# Reading an Antibody Interface, One Mutant at a Time

The target is a PilZ domain-containing protein from Bradyrhizobium; the sequence shown may be one domain of it.

Target sequence: MNNRIGERHEVLQAGTISFRGSAFDCTIHNISIGGANLEVGNGLKIPDSFRLLIDPEFGNRHCHVVWRKERRIGVAFD

Starting template, an antibody Fv numbered sequentially along each chain: VH: EVQLVQSGAEVKKPGASVKVSCEASGYTFTSYDYNWVRQATGQGPEWMGWMDPGSGETGYAQKFQGRVTLTGDTSISTAYMELSSLRSEDTAVYYCARSEKDPRTQESYPFDLWGRGTLVTVSS VL: DIVMTQSPSILSASVGDRVTITCRASQTIWDDLAWYQQKPAEAPKLLIYKASTLQSGVPSRFSGSGSGTEFTLTISSLQPDDFGIYYCQQYLFGPFNFGQGTKVEIK

Folding the sequences together gives this model.
């Protein structure tokens, strides 16, 4: 996460990582039109591609992992 | 023609195991995930689990964890469901159903093709 | 587990009627909802997925709507071939539970 596309906002918002019927809570630390910085729980095996569920009504985006560091995951939206 | 062909009806005693087969034809077996769903007379369908024949990965409903094993044999394009420690309440029709998979998106998909079902009767 | 609840349990209707079946999820599933039709002694048949997308080969009198926790299946003009049991299913989070079913029968 070093070159922003569009405006980024620090939000600390709840999100859900969804893949193949699994669901894991995450915290969205910042988000832009092109990607997001996510925090996940310890020991979770999060795949390189998944759907990020942001808003219970309409907010969901397919994304892929760009980087991983400790409990943080940087993703780009597809 | 595109179809899933299941093995024939089974009659089992309590405590036994059953293994139901589901052979895919008319399409590439490993391009899909395989789901197993059972339905007792007069009841709605009950999802049991899924299996990816390419990777061998599975996911089970907690109710069946420890009693069900889902496998596949890519050489004969066949998925299997084995249910152990059978009891009378396991009497049902057992269906296999395929769902698309997209390894790029990791989305879940609905079941667009079903086998005709296999009746498993558990009685003493 | 996400619980799917359908209403009504039984619906009596005449050929030509507009029929509406409701499905409620115990938590949001966004639009990861499918509708199936099951006739006696047959496997379920997929009608609609993603809440509102019609499966290929399914007649256009079938439609779906909704998102989040409330969903509907509508048959605009009921035909003789449409009598049977209808199930909704969520496929967002395992276990991929079905509703208990809605039987559509001849009035």
């Amino acid at each position: 996460m070093n070159n922003r596309i569009g405006e980024r906002h620090e939000v600390l918002q709840a999100g859900t990582i969804s893949f193949r019927g699994s669901a894991f809570d995450c915290t969205i630390h910042n988000i832009s039109i092109g990607g997001a910085n996510l925090e996940v729980g310890n020991g979770l095996k999060i795949p390189d591609s998944f759907r990020l569920l942001i808003d219970p009504e309409f907010g969901n985006r397919h994304c892929h992992v760009v980087w991983r560091k400790e409990r943080r995951i940087g993703v780009a939206f597809d | 023609e595109v179809q899933l062909v299941q093995s024939g009806a089974e009659v089992k005693k309590p405590g036994a195991s059953v293994k139901v087969s589901c052979e895919a034809s008319g399409y590439t077996f490993t391009s899909y995930d395989y789901n197993w769903v059972r339905q007792a007379t007069g009841q709605g369908p009950e999802w049991m689990g899924w299996m990816d024949p390419g990777s061998g990965e599975t996911g089970y409903a907690q109710k069946f964890q420890g009693r069900v094993t889902l496998t596949g044999d890519t050489s004969i394009s066949t998925a299997y469901m084995e249910l152990s420690s059978l009891r009378s309440e396991d009497t049902a029709v057992y269906y296999c159903a395929r769902s698309e998979k997209d390894p790029r998106t990791q989305e879940s998909y609905p079941f667009d093709l079903w086998g005709r079902g296999t009746l498993v009767t558990v009685s003493s | 587990d996400i619980v799917m609840t359908q209403s009504p349990s039984i619906l009596s209707a005449s050929v030509g009627d507009r029929v509406t079946i409701t499905c409620r999820a115990s938590q949001t599933i966004w639009d990861d909802l499918a509708w199936y039709q099951q006739k006696p002694a047959e496997a379920p048949k997929l009608l609609i997925y993603k809440a509102s997308t019609l499966q290929s080969g399914v007649p256009s009198r079938f439609s779906g709507s909704g998102s989040g926790t409330e969903f509907t299946l509508t048959i605009s003009s009921l035909q003789p071939d449409d009598f049977g049991i209808y199930y909704c299913q969520q496929y967002l989070f395992g276990p991929f539970n079905f509703g208990q079913g809605t039987k559509v029968e001849i009035k």

Every structure and every outcome below is computed rather than measured, so read each statement about binding as a forecast drawn from models.

## Loop L1 beside the target's Pro56

What happens when L:Thr28, in the first light-chain loop, becomes arginine? In the template this small polar residue rests against the target's Pro56. The mutation L:T28R swaps it for a long, positively charged side chain.

Predicted binding hardly moves, and the template stays as it was. L:Arg28 makes only slight contact with Asp55 and Pro56, while the neighbouring L:Trp30 picks up a side-chain hydrogen bond to the backbone of Gly59. On the heavy chain, H:Asp52 no longer packs against Arg20. A likely reading is that position 28 sits at the rim, where a charged side chain finds little to hold.

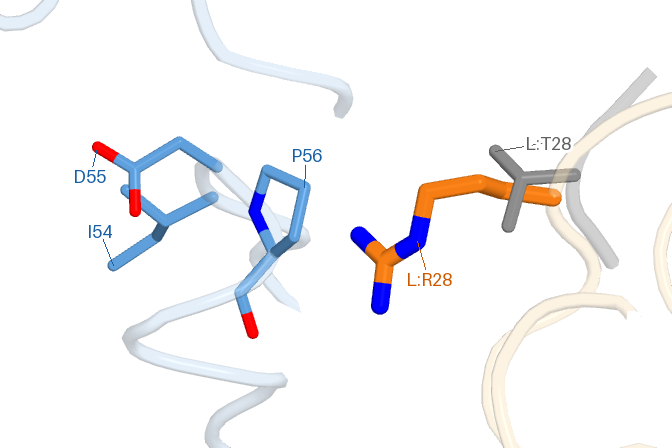
Close-up of L:T28R with the target's Ile54, Asp55 and Pro56; the old side chain is gray, the new one orange and the target's residues blue. Each close-up shows one of several predicted models, with close polar atoms joined by dashes; the description keeps to bonds found in a majority of the models.

## Loop H3 at the target's Ser49

Can H:Arg104, early in the third heavy-chain loop, give way to tyrosine? Its recorded contact is a hydrogen bond from its own backbone to Ser49 of the target. H:R104Y replaces a charged side chain with an aromatic one that keeps a polar hydroxyl.

The mutant is predicted to diminish binding, so the template is kept. The model finds no reliable placement for H:Tyr104. Because the original bond comes from the backbone, the contacts alone don't explain why the side chain matters.

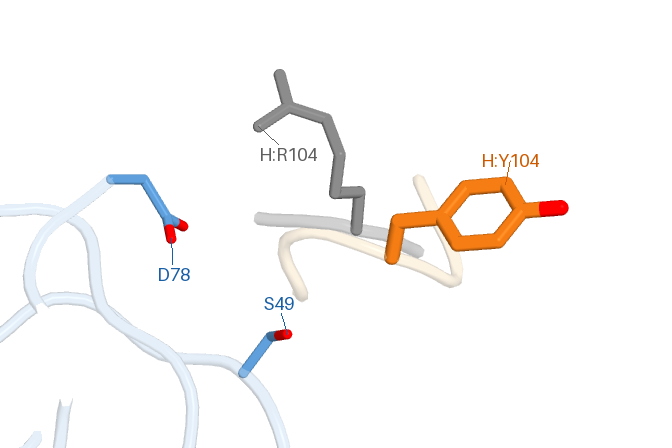
Close-up of H:R104Y with the target's Ser49 and Asp78.

Does phenylalanine behave differently at the same position? H:R104F starts from the same template and the same backbone hydrogen bond to Ser49, but brings an aromatic ring with no hydroxyl.

Again there is a predicted loss, and the template stands. H:Phe104 has no dependable pose either. Both aromatic replacements give up arginine's positive charge, which may matter here, though no recorded contact shows how.

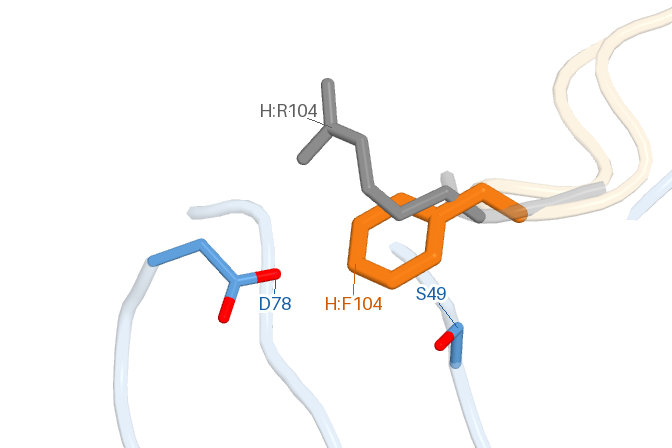
Close-up of H:R104F with the target's Ser49 and Asp78.

## Both chains around Arg20, Gly21 and Leu53

What if three contact residues are trimmed together? H:Ser108 uses its side chain to hydrogen-bond the backbone of Gly21. L:Leu92 packs against Leu53, and L:Phe93 against Ala23 and Leu53. The mutant carries H:S108A, L:L92V and L:F93L.

It is predicted to diminish binding, and the template is unchanged. None of the three new residues settles into a trustworthy position. Each is smaller than the one it replaces, so reduced contact is a plausible cause, but the trio can't show which mutation matters most.

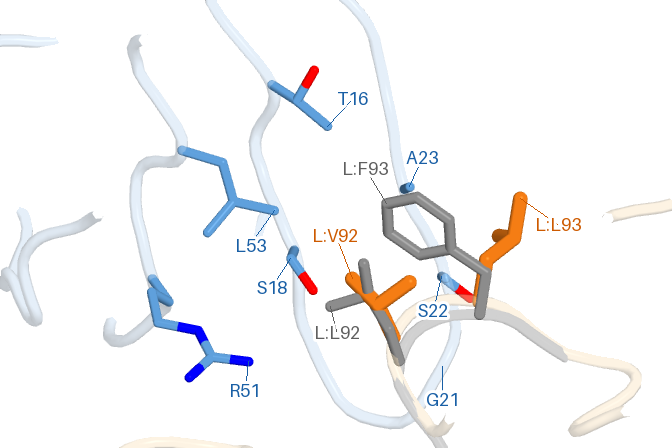
Close-up of L:L92V and L:F93L with the target's Thr16, Ser18, Gly21, Ser22, Ala23, Arg51 and Leu53.

How does the site take H:D52N, H:S108V and L:F96W at once? H:Asp52, in the second heavy-chain loop, forms a salt bridge with Arg20 and packs on it. H:Ser108 hydrogen-bonds the backbone of Gly21, and L:Phe96 packs on that same glycine.

Another predicted loss follows, and the template remains. The model places none of the new side chains with confidence. Asparagine has no charge with which to keep the salt bridge to Arg20, which may contribute, but the three effects can't be separated.

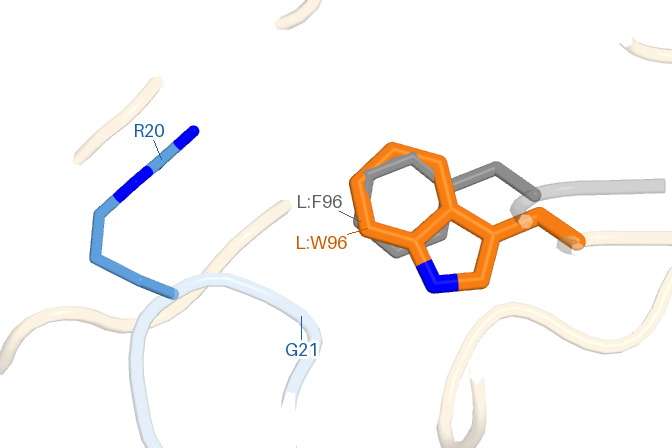
Close-up of L:F96W with the target's Arg20 and Gly21.

Can an acid and an aromatic be exchanged across the two chains? H:Trp50, in the second heavy-chain loop, lies against Arg20, while L:Asp32, in the first light-chain loop, forms a salt bridge with Arg51. The mutant combines H:W50E with L:D32W.

Predicted binding falls sharply, and the template is retained. Neither new residue has a secure pose. Glutamate at 50 might be expected to suit Arg20, but the pair also gives up a tryptophan surface and the negative charge facing Arg51. Those losses may dominate, in unknown shares.

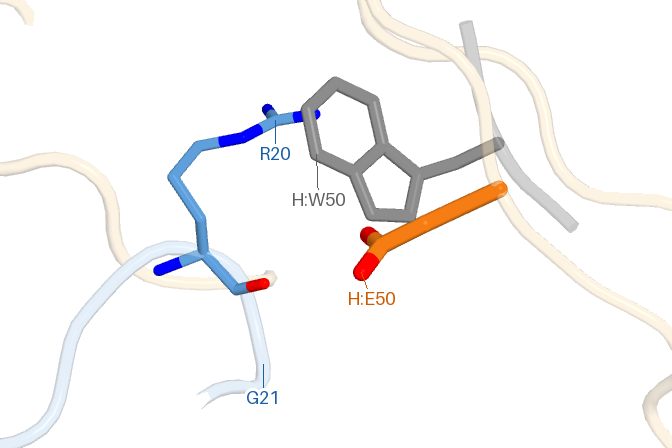
Close-up of H:W50E with the target's Arg20 and Gly21.

Would removing a like charge help if two neighbours change too? L:Lys50, in the second light-chain loop, sits close to Arg51, positive near positive. L:Leu92 packs on Leu53, and L:Phe93 on Ala23 and Leu53. The mutations are L:K50E, L:L92T and L:F93Y.

The combination is predicted to diminish binding, and the template does not change. No new contact can be relied on. Any relief from reversing the charge at 50 is not enough to show; threonine's smaller, more polar side chain beside Leu53 is one possible cost.

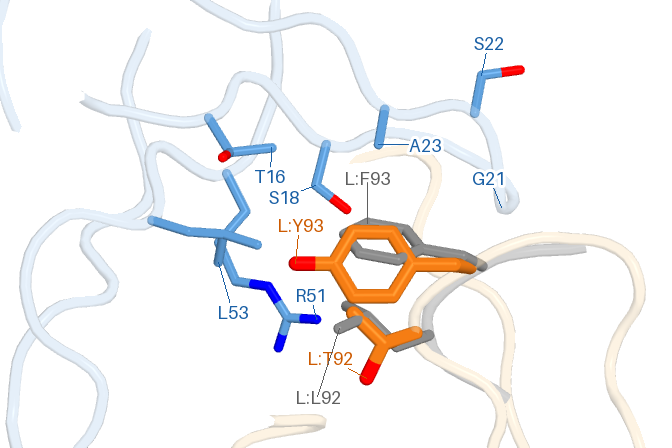
Close-up of L:L92T and L:F93Y with the target's Thr16, Ser18, Gly21, Ser22, Ala23, Arg51 and Leu53.

What does Arg20 make of a rearranged set of partners? H:Asp33, in the first heavy-chain loop, and H:Asp52 both form salt bridges with it, and H:Asp52 also packs on it. L:Leu92 packs on Leu53. The mutant brings together H:D33T, H:D52E and L:L92W.

The predicted loss is large, and the template holds. All three replacements lack a well-defined pose. Glutamate preserves the negative charge at 52, whereas threonine removes it at 33, so a missing partner for Arg20 is a reasonable suspect. The bulkier tryptophan at 92 can't be ruled out.

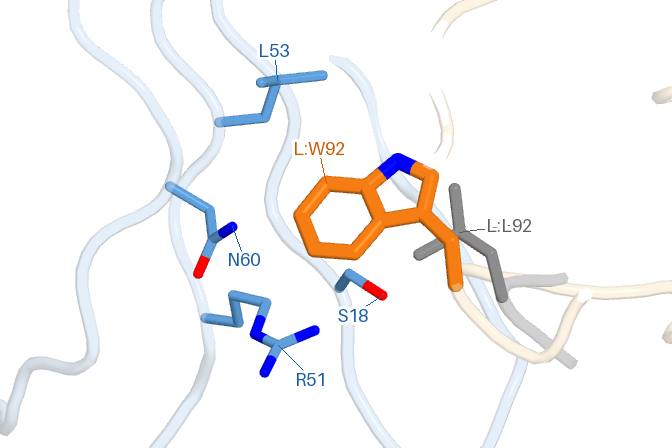
Close-up of L:L92W with the target's Ser18, Arg51, Leu53 and Asn60.

Can L:Trp30, in the first light-chain loop, be replaced by arginine? The tryptophan packs on Leu53, Asp55 and Pro56. L:W30R might seem to offer Asp55 an opposite charge.

Here a single mutation brings a large predicted loss, and the template stays in place. L:Arg30 finds no convincing position. The likely reason is that a charged, flexible chain can't replace the broad aromatic surface that covers Leu53 and Pro56.

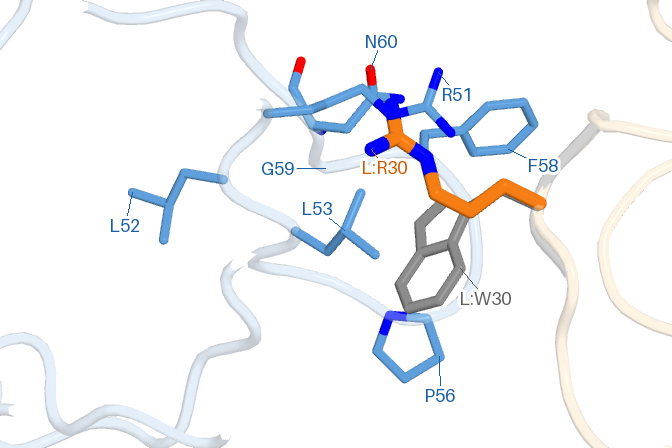
Close-up of L:W30R, laid onto the earlier design's pose, with the target's Arg51, Leu52, Leu53, Pro56, Phe58, Gly59 and Asn60.

## The middle of H3 and its light-chain neighbour

What do two adjacent tryptophans do in the middle of the third heavy-chain loop? H:Thr105 packs on His62. H:Gln106 packs on Phe19, Arg20 and Ser49, and its backbone pairs with that of Arg20 through a hydrogen bond. The mutant carries H:T105W and H:Q106W.

It is predicted to boost binding by a wide margin and becomes the new template. H:Trp105 now packs on Phe19, Arg20 and Pro47. H:Trp106 packs on Phe50, His62 and Asp78, and its side chain hydrogen-bonds the backbone of Cys63. H:Arg104 gains a backbone-to-backbone hydrogen bond with Phe50, while H:Ser108 loses its bond to Gly21. The large aromatic surfaces probably drive the gain, though the two mutations arrive together and can't be credited separately.

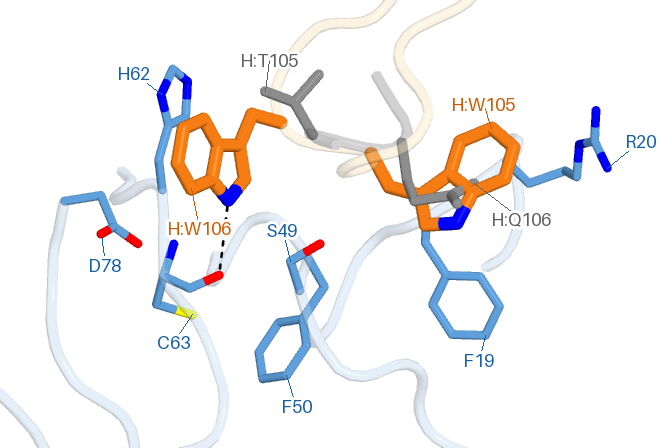
Close-up of H:T105W and H:Q106W, with the old binder laid onto the new pose, and the target's Phe19, Arg20, Ser49, Phe50, His62, Cys63 and Asp78.

Does L:Gly94, in the third light-chain loop, benefit from having a side chain? Its backbone already shares a hydrogen bond with the backbone of Gly21. L:G94N adds a small polar group.

There is a predicted gain, and the mutant is the template from here on. L:Asn94 keeps the backbone bond and also packs on Gly21. Two contacts disappear: the one between H:Arg104 and Phe50, and the packing of L:Phe93 on Ser22. The added contact at Gly21 probably outweighs them.

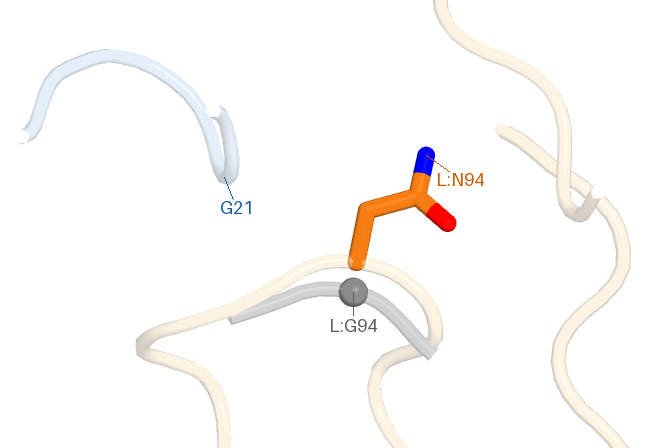
Close-up of L:G94N with the target's Gly21.

## Arg20 and the loops that surround it

Could H:Glu57, in the second heavy-chain loop, be exchanged for a large aromatic? The glutamate forms a salt bridge with Arg20. H:E57W offers a ring in place of the charge.

The mutant is predicted to diminish binding, so the template is carried on. H:Trp57 only grazes Arg20, and H:Trp106 loses a hydrogen bond from its backbone to Arg51. The simplest inference is that losing the negative charge opposite Arg20 costs more than the ring returns.

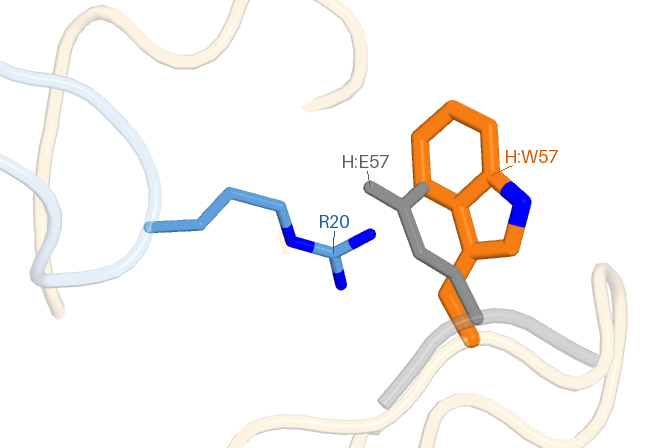
Close-up of H:E57W with the target's Arg20.

Is a longer acid acceptable at H:52 if L:28 changes as well? H:Asp52 packs on Arg20 and forms a salt bridge with it, while L:Thr28 packs on Pro56. The mutations are H:D52E and L:T28L.

The pair leaves predicted binding about level, and the template is not replaced. H:Glu52 keeps both contacts with Arg20, as its shared charge would suggest. L:Leu28 has no lasting contact. H:Trp106 gains a backbone hydrogen bond to His62, and L:Trp30 stops packing on Asp55.

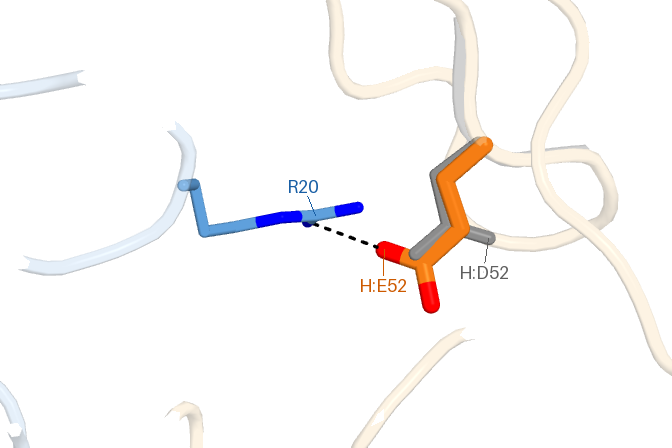
Close-up of H:D52E with the target's Arg20.

What follows if H:Trp106 becomes proline while L:Asp32 becomes arginine? The tryptophan packs on Phe50, His62, Cys63 and Asp78, with hydrogen bonds from its backbone to Arg51 and from its side chain to the backbone of Cys63. L:Asp32 forms a salt bridge with Arg51. The mutant is H:W106P with L:D32R.

A large predicted loss results, and the template is kept. H:Pro106 moves to Phe19, Arg20 and Ser49, sharing a backbone hydrogen bond with Arg20. H:Trp105 leaves Phe19, Arg20 and Pro47 for Ser49, His62 and Asp78. L:Arg32 now places a positive charge near Arg51. That likely repulsion and the lost aromatic surface both fit the result, but their shares are unknown.

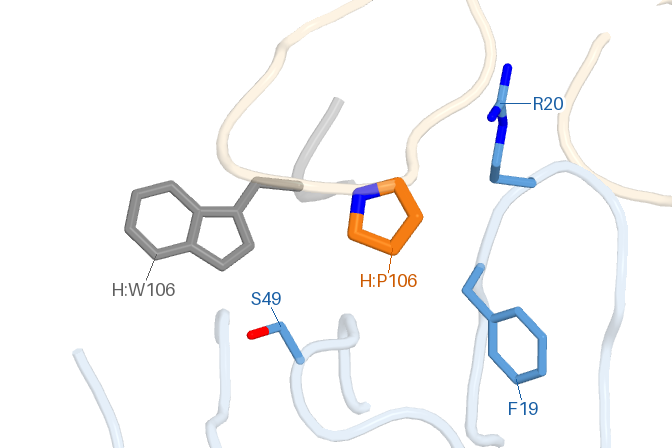
Close-up of H:W106P, with the old binder laid onto the new pose, and the target's Phe19, Arg20 and Ser49.

Does a hydroxyl on the ring at L:96 change anything? L:Phe96, in the third light-chain loop, packs on Gly21. L:F96Y keeps the ring and adds one polar group.

Predicted binding is essentially unchanged, and the template remains. L:Tyr96 still packs on Gly21, and its side chain gains a hydrogen bond to that residue's backbone. The extra bond may be offset by the cost of taking the hydroxyl out of water.

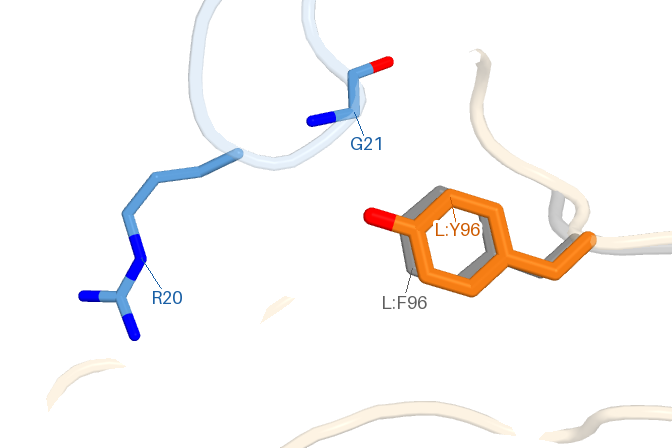
Close-up of L:F96Y with the target's Arg20 and Gly21.

Can leucine serve at both H:52 and L:94? H:Asp52 holds Arg20 through packing and a salt bridge. L:Asn94 packs on Gly21 and shares a backbone hydrogen bond with it. The mutant has H:D52L and L:N94L.

It is predicted to diminish binding, and the template stands. L:Leu94 keeps both contacts with Gly21, but H:Leu52 has no stable one, and H:Trp106 loses its backbone bond to Arg51. The contacts point towards the missing charge at 52, although the pair doesn't prove it.

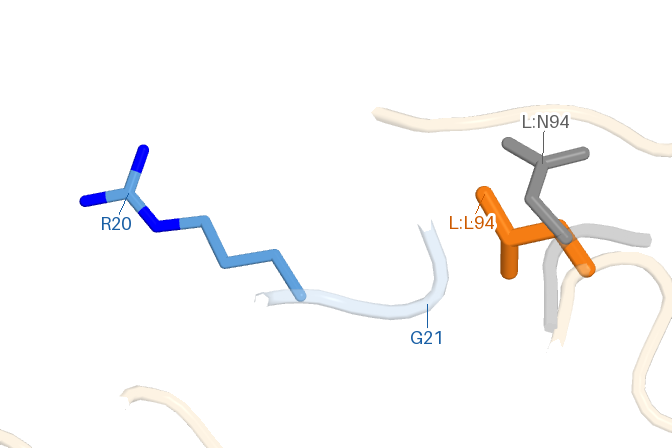
Close-up of L:N94L with the target's Arg20 and Gly21.

What do H:S108P, L:F93K and L:F96Y do together? H:Ser108 has only a marginal contact with Arg51. L:Phe93 packs on Ala23 and Leu53, and L:Phe96 on Gly21.

The trio brings a predicted gain and becomes the template. H:Pro108 packs on Arg51, L:Lys93 keeps Ala23 but gives up Leu53, and L:Tyr96 adds a side-chain hydrogen bond to the backbone of Gly21. H:Trp105 leaves Phe19, Arg20 and Pro47 to pack on His62 and Cys63 and hydrogen-bond Asp78. Since L:F96Y alone changes little, the gain probably needs one or both of the other mutations; which one is unresolved.

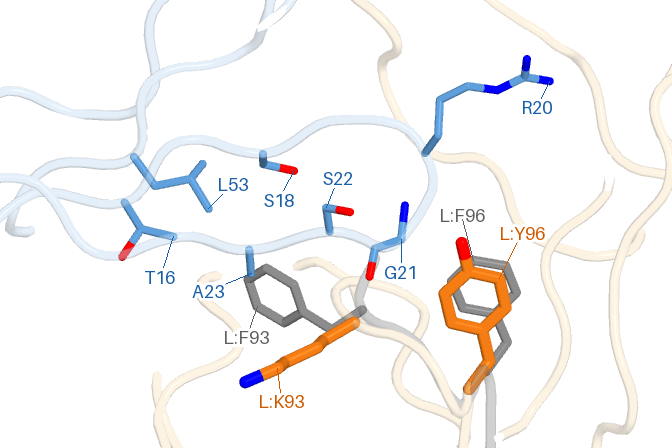
Close-up of L:F93K and L:F96Y with the target's Thr16, Ser18, Arg20, Gly21, Ser22, Ala23 and Leu53.

This last mutant is the best design overall, with a large predicted gain over the starting template. It carries H:T105W, H:Q106W, H:S108P, L:F93K, L:G94N and L:F96Y.

Final design: VH: EVQLVQSGAEVKKPGASVKVSCEASGYTFTSYDYNWVRQATGQGPEWMGWMDPGSGETGYAQKFQGRVTLTGDTSISTAYMELSSLRSEDTAVYYCARSEKDPRWWEPYPFDLWGRGTLVTVSS VL: DIVMTQSPSILSASVGDRVTITCRASQTIWDDLAWYQQKPAEAPKLLIYKASTLQSGVPSRFSGSGSGTEFTLTISSLQPDDFGIYYCQQYLKNPYNFGQGTKVEIK

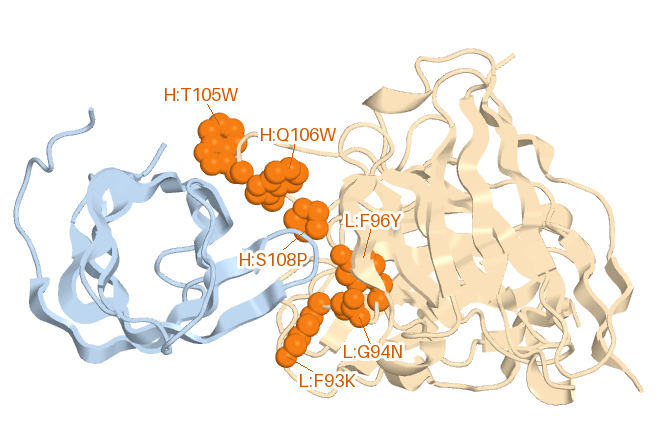
The whole final complex, with the target in pale blue, the binder in pale orange and the side chains that differ from the start as orange spheres.

## What this target wants from a binder

The predictions favor negative charge around the target's Arg20. In the final model H:Asp33, H:Asp52 and H:Glu57 all form salt bridges with it. The clearest evidence is at 57, where tryptophan alone brings a loss. At 52, glutamate is tolerated, while asparagine and leucine appear only in weaker combinations. At 33, the evidence is one losing trio. H:Trp50 adds an aromatic surface against Arg20, and its only replacement, glutamate, comes in a poor pair.

Arg51 also appears to want acids: H:Glu107, which is never varied, and L:Asp32, whose tryptophan and arginine replacements both sit in pairs with large losses. L:Lys50 looks badly matched to Arg51, yet its one reversal comes within a losing trio, so the question stays open.

In the middle of H3, the predictions favor tryptophan at both 105 and 106, which in the final model cover Phe19, Arg20, His62, Cys63 and Asp78. Their separate worth is untested. H:Arg104 is best left alone, since tyrosine and phenylalanine each cost binding. Proline is favored at 108 only as part of its trio.

On the light chain, keep the broad aromatic L:Trp30; arginine there is a large loss by itself. L:Asn94 is a gain by itself beside Gly21, and either phenylalanine or tyrosine serves at 96. Leucine is the cautious choice at 92, because valine, threonine and tryptophan all occur in losing groups. Lysine at 93 is supported only alongside its partners. Position 28 is forgiving and offers little to win.

What to avoid, then, is removing acids that face Arg20 or Arg51, placing new positive charge beside Arg51, or giving up the aromatic surfaces at L:30 and in the middle of H3.